User: I have two sequences and would like to learn what makes one bind the other better. The first is an anti-sigma factor antagonist from a Spirochaetota bacterium, possibly a single domain of it. The second is a nanobody, which I'd use as the starting design.
Target: MVTVENNTITLHCEKATPDDKVEVEYAVERLLLSGATVIYFDLSKTIYLPSTLMGYLMWKKQDLQKKGKDIQIIAISSSLRKVFEETRLIEFFGIK
Starting binder: QVQLQESGGGLVQAGGSLRLSCAASGTISNYIFMGWYRQAPGKEREFVATIMRAGEKFYADSVKGRFTISRDNAKNTVYLQMNSLKPEDTAVYYCAVLLDGGRYEIYWGQGTQVTVSS

Here is the predicted structure of the unmutated complex.
């Protein structure tokens, strides 16, 4: 399940699925149509992202940045943090 | 188990070119991305380039326009073509593969030295 509040998309699932990717894509497009320039993700509850969702987030951030917009991840689970640090996805997504 | 073997490093003059290769052994059908990172003496390892399973490519700003990542799916090999090399590109270059085996697992090569003389 995916929710949207204050330009922030929250994934409530522990293990994200392809259906969650569809919900994420829809949420992103709706926020863009409503005038959002930076879209935030809260992944603090999620310990697993399927490769298609990871690929979408990376690609979409790059695409939006060409248009003066952005995606940032404001929180990740501790389970994802070490790999994101080793791969420099912390810096890529602006994670604190 | 996955093992990565880099090749193609060496000494080159500024403005020159090198092509790095990284062959993966073992099963990587579940990979998320393959890529290149580098570490200069006294610095943290930094991102250089990645290629996603679906083909999307990402580059650090410092190498955009000079470096090109590519892969050969049949050989489980990723390449880094490095053109217009600068002394600041001097580093050990590491190949990496991020796998999705139900949790994320990162595998690293041993590294290959690239030295760019002025």
């Amino acid at each position: 399940m995916v929710t949207v509040e204050n330009n922030t998309i929250t994934l409530h699932c522990e293990k994200a699925t392809p259906d969650d990717k569809v919900e994420v894509e829809y949420a992103v497009e709706r926020l863009l149509l409503s005038g959002a320039t930076v879209i935030y993700f809260d992944l603090s509850k999620t310990i697993y992202l399927p490769s298609t969702l990871m690929g979408y987030l990376m690609w979409k951030k790059q695409d939006l940045q060409k248009k003066g917009k952005d995606i940032q991840i404001i929180a990740i689970s501790s389970s994802l943090r070490k790999v994101f640090e080793e791969t420099r996805l912390i810096e890529f997504f602006g994670i604190k | 188990q996955v093992q990565l073997q880099e090749s193609g490093g060496g000494l080159v003059q500024a403005g020159g070119s090198l092509r790095l290769s990284c062959a993966a052994s073992g099963t990587i059908s579940n990979y998320i991305f393959m890529g290149w990172y580098r570490q200069a003496p006294g610095k943290e390892r930094e991102f250089v380039a990645t290629i996603m399973r679906a083909g999307e490519k990402f580059y650090a700003d410092s190498v955009k326009g000079r470096f090109t990542i590519s892969r050969d799916n049949a050989k489980n090999t990723v390449y880094l073509q490095m053109n217009s090399l600068k002394p600041e590109d001097t580093a050990v270059y590491y190949c990496a593969v991020l796998l999705d085996g139900g949790r994320y697992e990162i595998y690293w090569g041993q590294g290959t030295q690239v030295t760019v003389s002025s």
Where do they meet?

Expert: On the target, the site combines helix residues (Ser51, Met54, Met58, Trp59, Gln62, Leu80, Val83, Phe84, Glu86, Thr87, Leu89, Phe92) with loop residues (Tyr48, Leu49, Pro50, Arg88). Much of it is greasy, with polar and charged groups around it. The nanobody reaches it with its three binding loops, CDR1, CDR2 and CDR3, and with part of its framework, where Glu44 forms a salt bridge with the target's Arg88. I number both chains sequentially, so these aren't standard antibody numbers. Every structure here is a computed model, and every effect on binding I mention comes from a computed interface score, not from an experiment.

User: Let's begin in CDR1 with F33W. What does Phe33 do, and is the variant a weaker or stronger partner for the target?

Expert: In the starting design, Phe33 rests against the target's Thr87. Weaker, it appears, and by a large predicted margin, so the starting design remains the working design. The model can't place Trp33 reliably, which leaves no new contacts to read. Tryptophan is larger than phenylalanine, and my inference is that the space here doesn't accommodate the extra size.

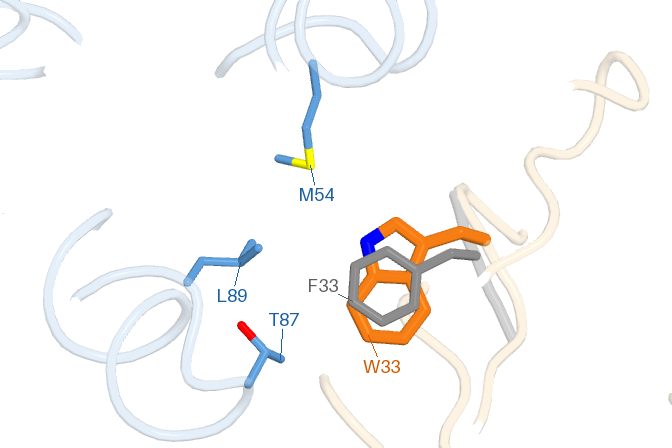
F33W in close-up, with the old side chain gray, the new one orange and the target's Met54, Thr87 and Leu89 blue. Only one of the repeated predictions is pictured each time, with dashes for its possible hydrogen bonds; the discussion ignores those that don't recur across predictions.

User: Now CDR3, with Y104S. If that variant were made, would it lose grip on the target?

Expert: Tyr104 sits among the target's Tyr48, Leu49, Met54, Leu80 and Val83, and its side chain also hydrogen-bonds to the backbone of Leu49. Yes, its grip would loosen, and the predicted drop is large. The working design keeps Tyr104. No trustworthy placement emerges for Ser104. Serine is small and polar, so it probably can't replace the broad aromatic surface that tyrosine offers this greasy patch.

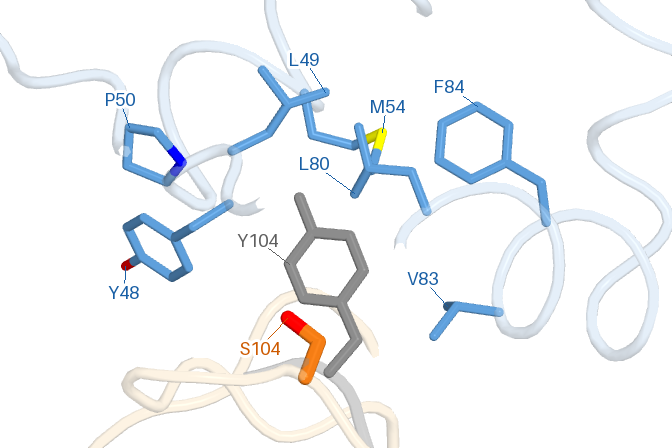
Y104S in close-up, with the target's Tyr48, Leu49, Pro50, Met54, Leu80, Val83 and Phe84.

User: Back to CDR1 for I32V, which removes a single carbon. How would you characterise the binding outcome?

Expert: Ile32 touches the target's Ser51. Improved binding, according to the prediction, so I32V joins the working design. Val32 still meets Ser51. Nearby, the binder's Asp100 now reaches Ser51 too, while Tyr104 gives up its packing against Leu49. The slightly smaller side chain may let the neighbouring loops settle better, but the contacts only hint at that.

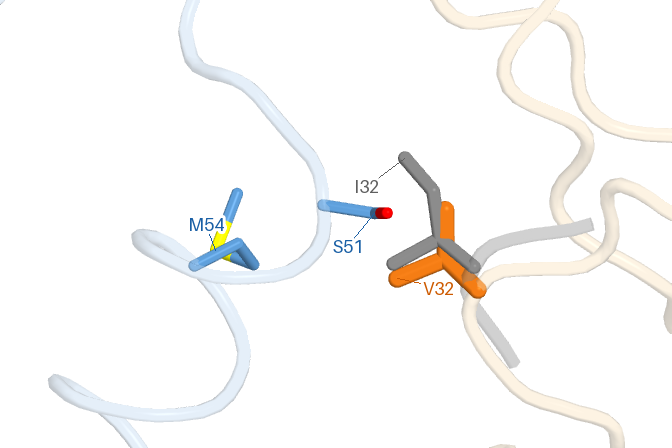
I32V in close-up, with the target's Ser51 and Met54.

User: Position 104 again, this time with another ring: Y104H. Does it hurt the binder's binding?

Expert: In the working design, Tyr104 lies against Met54 and Val83 and hydrogen-bonds through its side chain to Leu49's backbone. Yes, it is predicted to hurt binding, plainly though not drastically, and the change is dropped. His104 keeps all of those contacts and adds Tyr48. Elsewhere, the binder's Val32 gains Met54 and its Leu98 gains Val83. The contact list therefore doesn't explain the loss. Histidine's smaller, more polar ring may simply suit greasy surroundings less well.

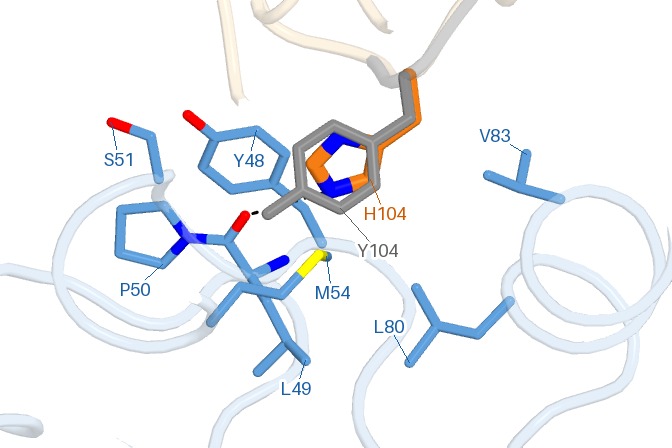
Y104H in close-up, with the target's Tyr48, Leu49, Pro50, Ser51, Met54, Leu80 and Val83.

User: What about two changes together, F33V and Y104K? Is that variant worth synthesizing if my goal is a tighter predicted fit?

Expert: Phe33 now touches the target's Met58 as well as Thr87, and Tyr104 has the role I just described. No, it probably binds much worse, and the working design is unchanged. Neither Val33 nor Lys104 gets a dependable position in the model. The pair gives up two aromatic rings and brings a positive charge towards a largely nonpolar patch, which is a plausible reason. How the blame divides between them can't be told.

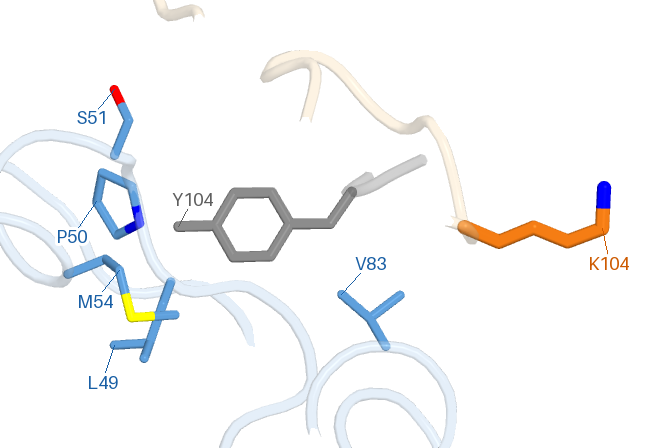
Y104K from the F33V and Y104K variant, laid onto the earlier design's pose, with the target's Leu49, Pro50, Ser51, Met54 and Val83.

User: Next, D100Q in CDR3. Is this variant a weaker or stronger partner for the target?

Expert: Asp100 hydrogen-bonds to the target's Tyr48 and to the backbone of Ser51, and lies against both residues. Weaker, it appears, by a wide predicted margin, so Asp100 stays. Gln100 still reaches Tyr48 and Ser51, adds Pro50, and hydrogen-bonds to the backbones of Leu49 and Ser51, but the hydrogen bond to Tyr48 is gone. Tyr104 picks up Leu49 and Leu80, while Phe33 loses Met58. Glutamine is longer and uncharged, and losing aspartate's compact negative charge may matter. The contacts alone don't account for so large a drop.

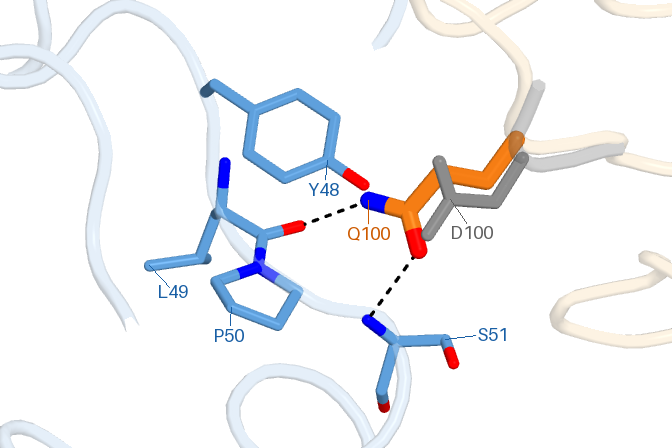
D100Q in close-up, with the target's Tyr48, Leu49, Pro50 and Ser51.

User: Now CDR2 and CDR3 together: F58Y with Y104I. If this variant were made, would it lose grip on the target?

Expert: Phe58 nestles against the target's Met58, Gln62 and Phe92, and Tyr104 still holds Leu49's backbone, Met54 and Val83. Yes, its grip would loosen greatly, by prediction, and neither change is kept. The model settles on no reliable position for either new residue. Isoleucine is greasy enough, but it has neither an aromatic ring nor a group to hydrogen-bond with Leu49, which may be part of the problem. F58Y could contribute as well.

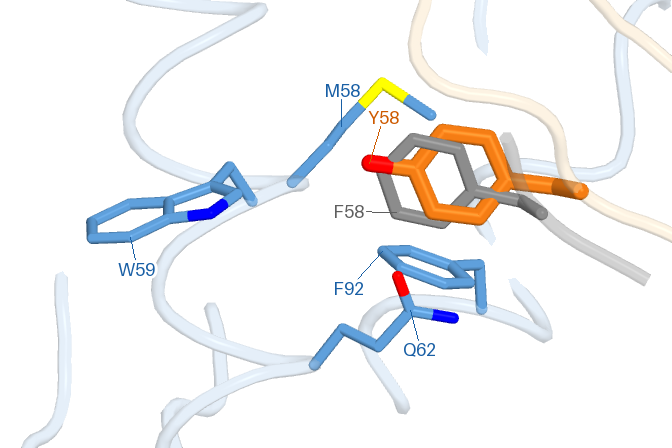
F58Y from the F58Y and Y104I variant, with the target's Met58, Trp59, Gln62 and Phe92.

User: Then try F58Y with a different partner, G102Y. How would you characterise that binding outcome?

Expert: Phe58 has the same three neighbours as before, while Gly102 in CDR3 just grazes the target's Tyr48. Impaired binding, severely so in the prediction, and the working design stands. Again, neither new side chain can be placed with confidence. F58Y has now appeared in two poor pairs. That casts some suspicion on adding a polar hydroxyl beside Met58 and Phe92, but it isn't proof, because F58Y hasn't been tested alone.

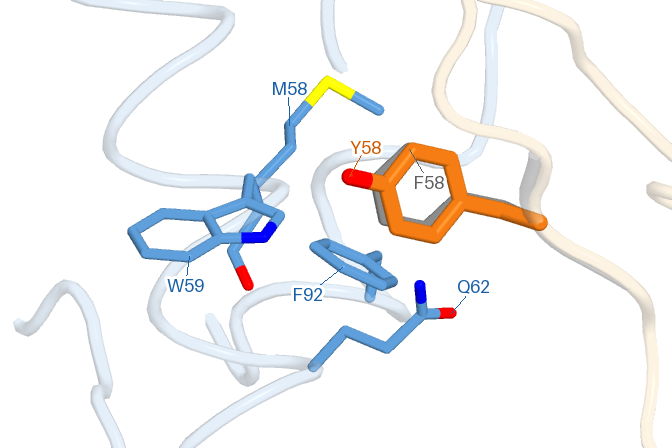
F58Y from the F58Y and G102Y variant, laid onto the earlier design's pose, with the target's Met58, Trp59, Gln62 and Phe92.

User: Staying in CDR2, does M52F hurt the binder's binding?

Expert: The binder's Met52 leans on the target's Met58. Yes, it hurts binding badly, according to the prediction, and Met52 remains. The model offers no pose for Phe52 that I'd trust. Phenylalanine is bulkier and stiffer than methionine, so the likely trouble is fitting a rigid ring into this spot.

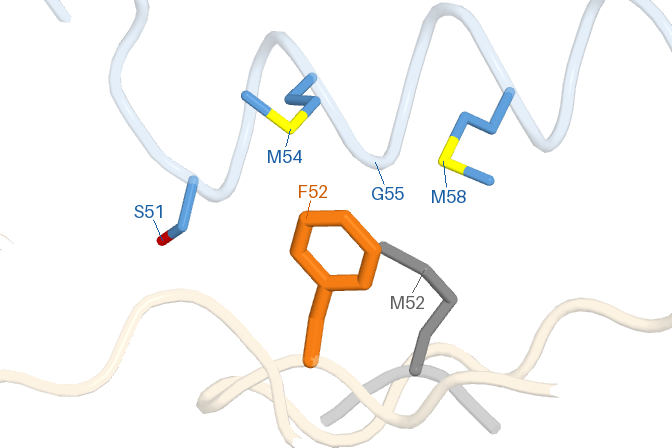
M52F in close-up, with the target's Ser51, Met54, Gly55 and Met58.

User: Another pair, both in CDR3: R103Y and I106V. Is this variant worth synthesizing if I'm after stronger predicted binding?

Expert: Arg103 only brushes the target's Tyr48, whereas Ile106 sits against Glu86 and Thr87. Yes, likely worth it: binding is predicted to improve, and both changes enter the working design. Tyr103 still does little more than skim Tyr48. Val106 keeps Thr87 but trades Glu86 for Val83, a greasy partner for a greasy side chain. Around them, Val32 gains Met54, Phe33 gains Leu89, and Asp100 gains a hydrogen bond to Ser51 itself. The new Val83 contact may help, but the pair can't show which change deserves the credit.

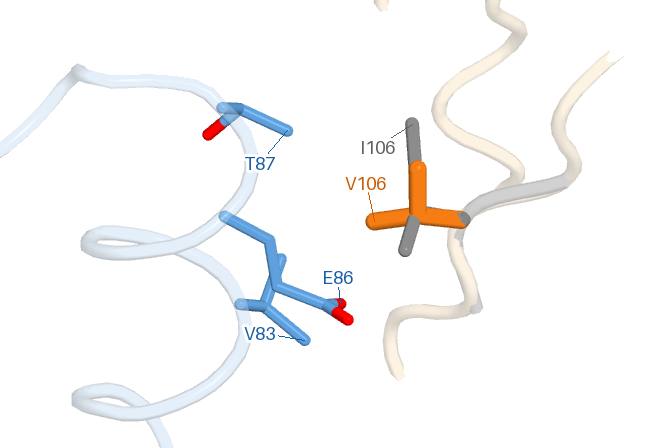
I106V from the R103Y and I106V variant, with the target's Val83, Glu86 and Thr87.

User: With those in place, consider L98D plus Y103H. Is the variant a weaker or stronger partner for the target?

Expert: Leu98, in CDR3, lies at the margin of the target's Val83 and Leu89, and Tyr103 is still at the edge of Tyr48. Weaker, it appears, and the predicted loss is large, so both residues stay as they were. Neither replacement settles into a believable position. A negative charge facing Val83 and Leu89 is an unfavourable match, which makes L98D a reasonable suspect, though the pair doesn't isolate it.

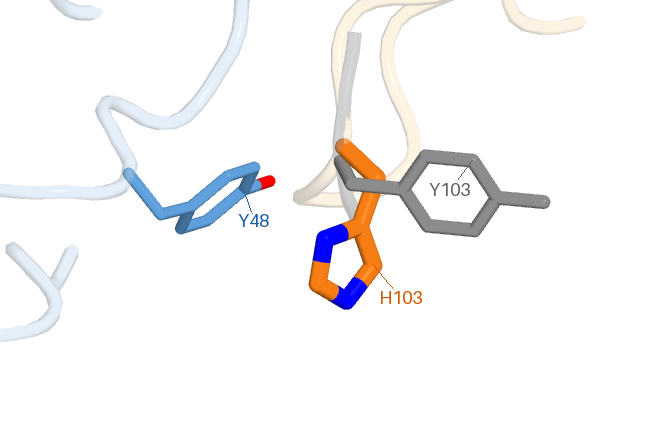
Y103H from the L98D and Y103H variant, laid onto the earlier design's pose, with the target's Tyr48.

User: What about trimming two phenylalanines at once, F33L and F58S? Would that variant lose grip on the target?

Expert: Phe33 now touches Met58, Thr87 and Leu89, and Phe58 covers Met58, Gln62 and Phe92. Yes, its grip would loosen a great deal, by prediction, and both phenylalanines are retained. The model gives no secure placement for Leu33 or Ser58. Two aromatic surfaces disappear together, one of them replaced by a small polar group, so lost greasy contact is a fair inference. Their separate shares remain unknown.

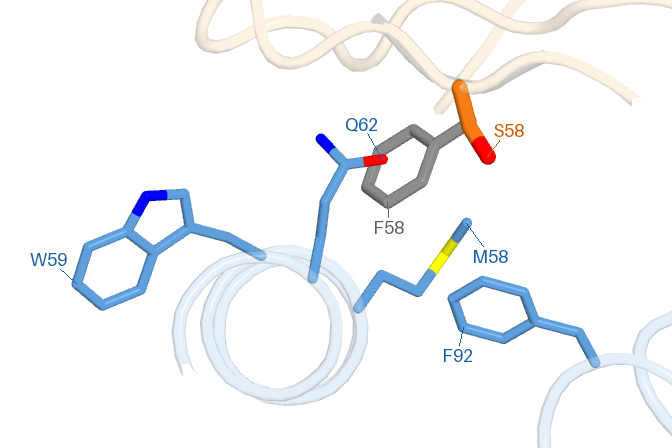
F58S from the F33L and F58S variant, laid onto the earlier design's pose, with the target's Met58, Trp59, Gln62 and Phe92.

User: And L98W by itself? Please characterise the binding outcome.

Expert: Leu98 has only that marginal contact with Val83 and Leu89. Impaired binding, by a large predicted margin, so leucine stays. Trp98 lands on Thr87, and the whole binder sits differently. Phe33 leaves Thr87 and Leu89 for Gly55, Val32 swaps Met54 for the target's Thr52, and the binder's Met52 reaches Trp59. A side chain this large probably can't fit without displacing its neighbours.

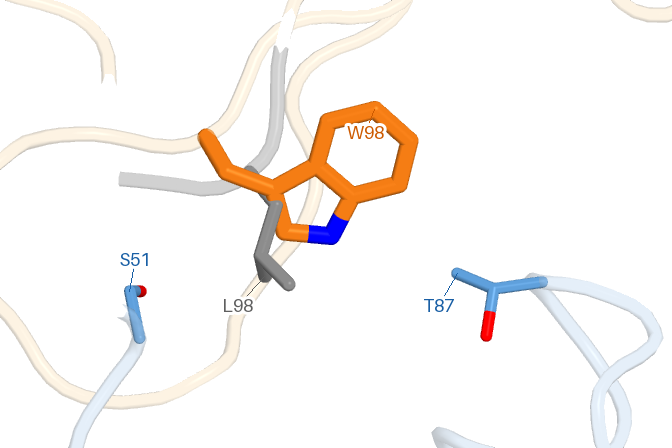
L98W in close-up, with the old binder laid onto the new pose and the target's Ser51 and Thr87 drawn.

User: Position 52 again, now with something small: M52T. Does it hurt the binder's binding?

Expert: Met52 currently touches the target's Gly55 and Met58. No, it helps, according to the prediction, and M52T becomes part of the working design. The binder's Thr52 keeps Met58 and lets go of Gly55, while Tyr104 regains Tyr48. Direct contact at position 52 shrinks, so the gain isn't a matter of more packing there. A compact side chain may just be easier to accommodate.

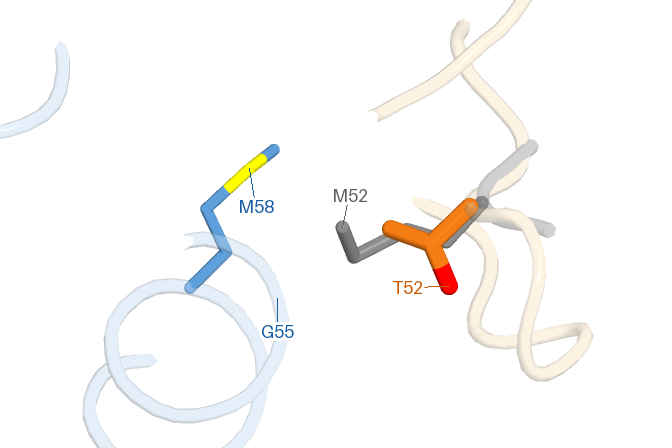
M52T in close-up, with the target's Gly55 and Met58.

User: Could position 106 take a slightly bigger side chain, V106L? Is it worth synthesizing if I want the predicted binding to improve?

Expert: Val106 packs between the target's Val83 and Thr87. No, it probably binds far worse, and valine stays. Leu106 keeps Thr87 but turns from Val83 to Glu86. Hydrogen bonds from Asn30 and Asp100 to Ser51 vanish, and Tyr104 loses Tyr48 again. Leucine's extra bulk probably disturbs the fit beyond its own position.

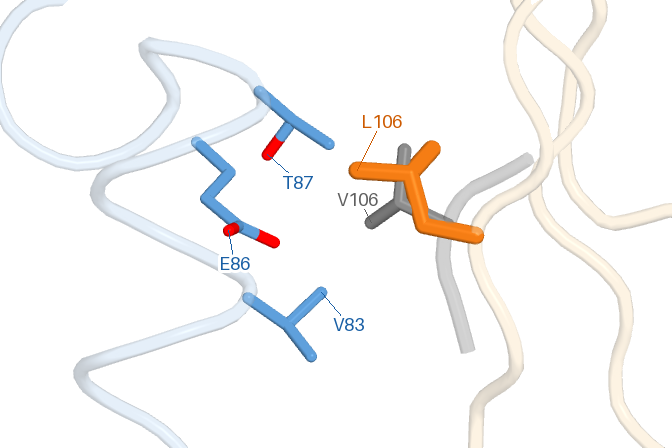
V106L in close-up, with the target's Val83, Glu86 and Thr87.

User: Next, N30H together with L98F. Is that variant a weaker or stronger partner for the target?

Expert: Asn30, in CDR1, hydrogen-bonds to the target's Ser51, and Leu98 now rests on Val83. Weaker, it appears, with a large predicted loss, so the working design keeps both. Neither His30 nor Phe98 is placed reliably. Phenylalanine is bulkier than leucine, and size may again be a problem at position 98, but N30H could be just as responsible.

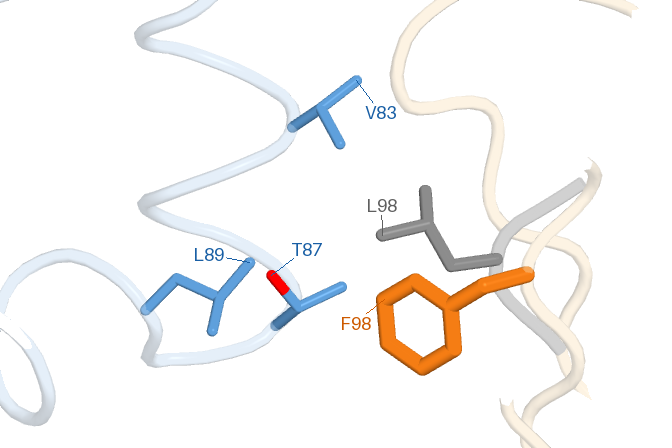
L98F from the N30H and L98F variant, laid onto the earlier design's pose, with the target's Val83, Thr87 and Leu89.

User: Now V32I with T52F. If this variant were made, would it lose grip on the target?

Expert: Val32 touches Ser51 and Met54, and the binder's Thr52 touches Met58. Yes, its grip would loosen severely, by prediction, and neither change is adopted. Ile32 keeps only Ser51. Phe52 gains Met54 and Gly55 beside Met58, and Phe58 gains Trp59. Against that, Asn30 loses its hydrogen bond to Ser51, Phe33 loses Met58 and Leu89, and the binder's Glu44 comes close to the target's Glu91, a like charge. Bulk at position 52 may again upset its surroundings, although the two changes can't be separated.

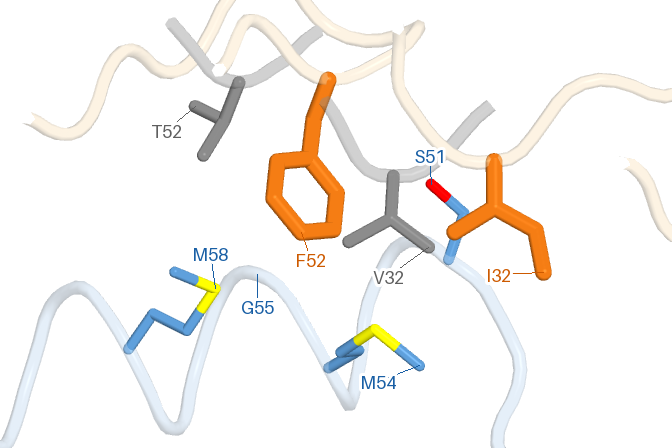
V32I and T52F in close-up, with the target's Ser51, Met54, Gly55 and Met58.

User: So which sequence comes out best overall?

Expert: The working design carrying I32V, R103Y, I106V and M52T. It is predicted to bind far better than the starting design, with a confident modelled interface.
Best design: QVQLQESGGGLVQAGGSLRLSCAASGTISNYVFMGWYRQAPGKEREFVATITRAGEKFYADSVKGRFTISRDNAKNTVYLQMNSLKPEDTAVYYCAVLLDGGYYEVYWGQGTQVTVSS

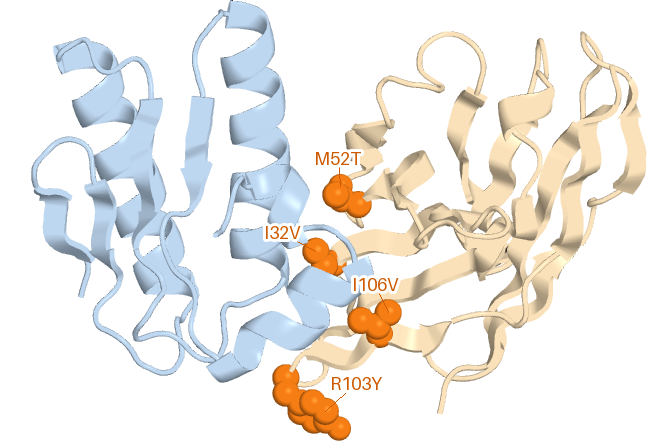
The whole final complex, with the target pale blue, the binder pale orange and the side chains that differ from the start shown as orange spheres.

User: What does this target want from a binder, then?

Expert: The predictions favor an aromatic, greasy core with compact side chains around it. Tyr104 is the clearest case: serine and histidine each did worse alone, and lysine and isoleucine failed in pairs. It combines a broad ring with a hydrogen bond to Leu49's backbone, and histidine shows that keeping those contacts isn't enough. Keep Phe33 against Met58, Thr87 and Leu89. Tryptophan failed there alone, while valine and leucine failed only in company. Phe58 suits Met58, Gln62 and Phe92, though the evidence against tyrosine and serine comes entirely from pairs.

Asp100 is the key polar residue, bonding to Tyr48 and Ser51, and glutamine is a poor substitute. Asn30 adds a hydrogen bond to Ser51, but its own importance is untested.

Elsewhere, restraint is favored. Position 52 prefers threonine to methionine and does badly with phenylalanine. Position 32 favors valine over isoleucine. At 106, valine beats leucine clearly, while its advantage over isoleucine was seen only alongside R103Y. Leave leucine at 98: tryptophan displaced the binder, and phenylalanine and aspartate failed in pairs.

The framework was never varied, but its modelled contacts are worth preserving: Glu44's salt bridge with Arg88, Arg45's backbone hydrogen bond to that residue, and Tyr37's side-chain hydrogen bond to Thr87's backbone. Above all, avoid adding bulk at 52, 98 or 106, and avoid replacing Tyr104 with something small or more polar. Whether the final design really binds remains unknown until someone measures it.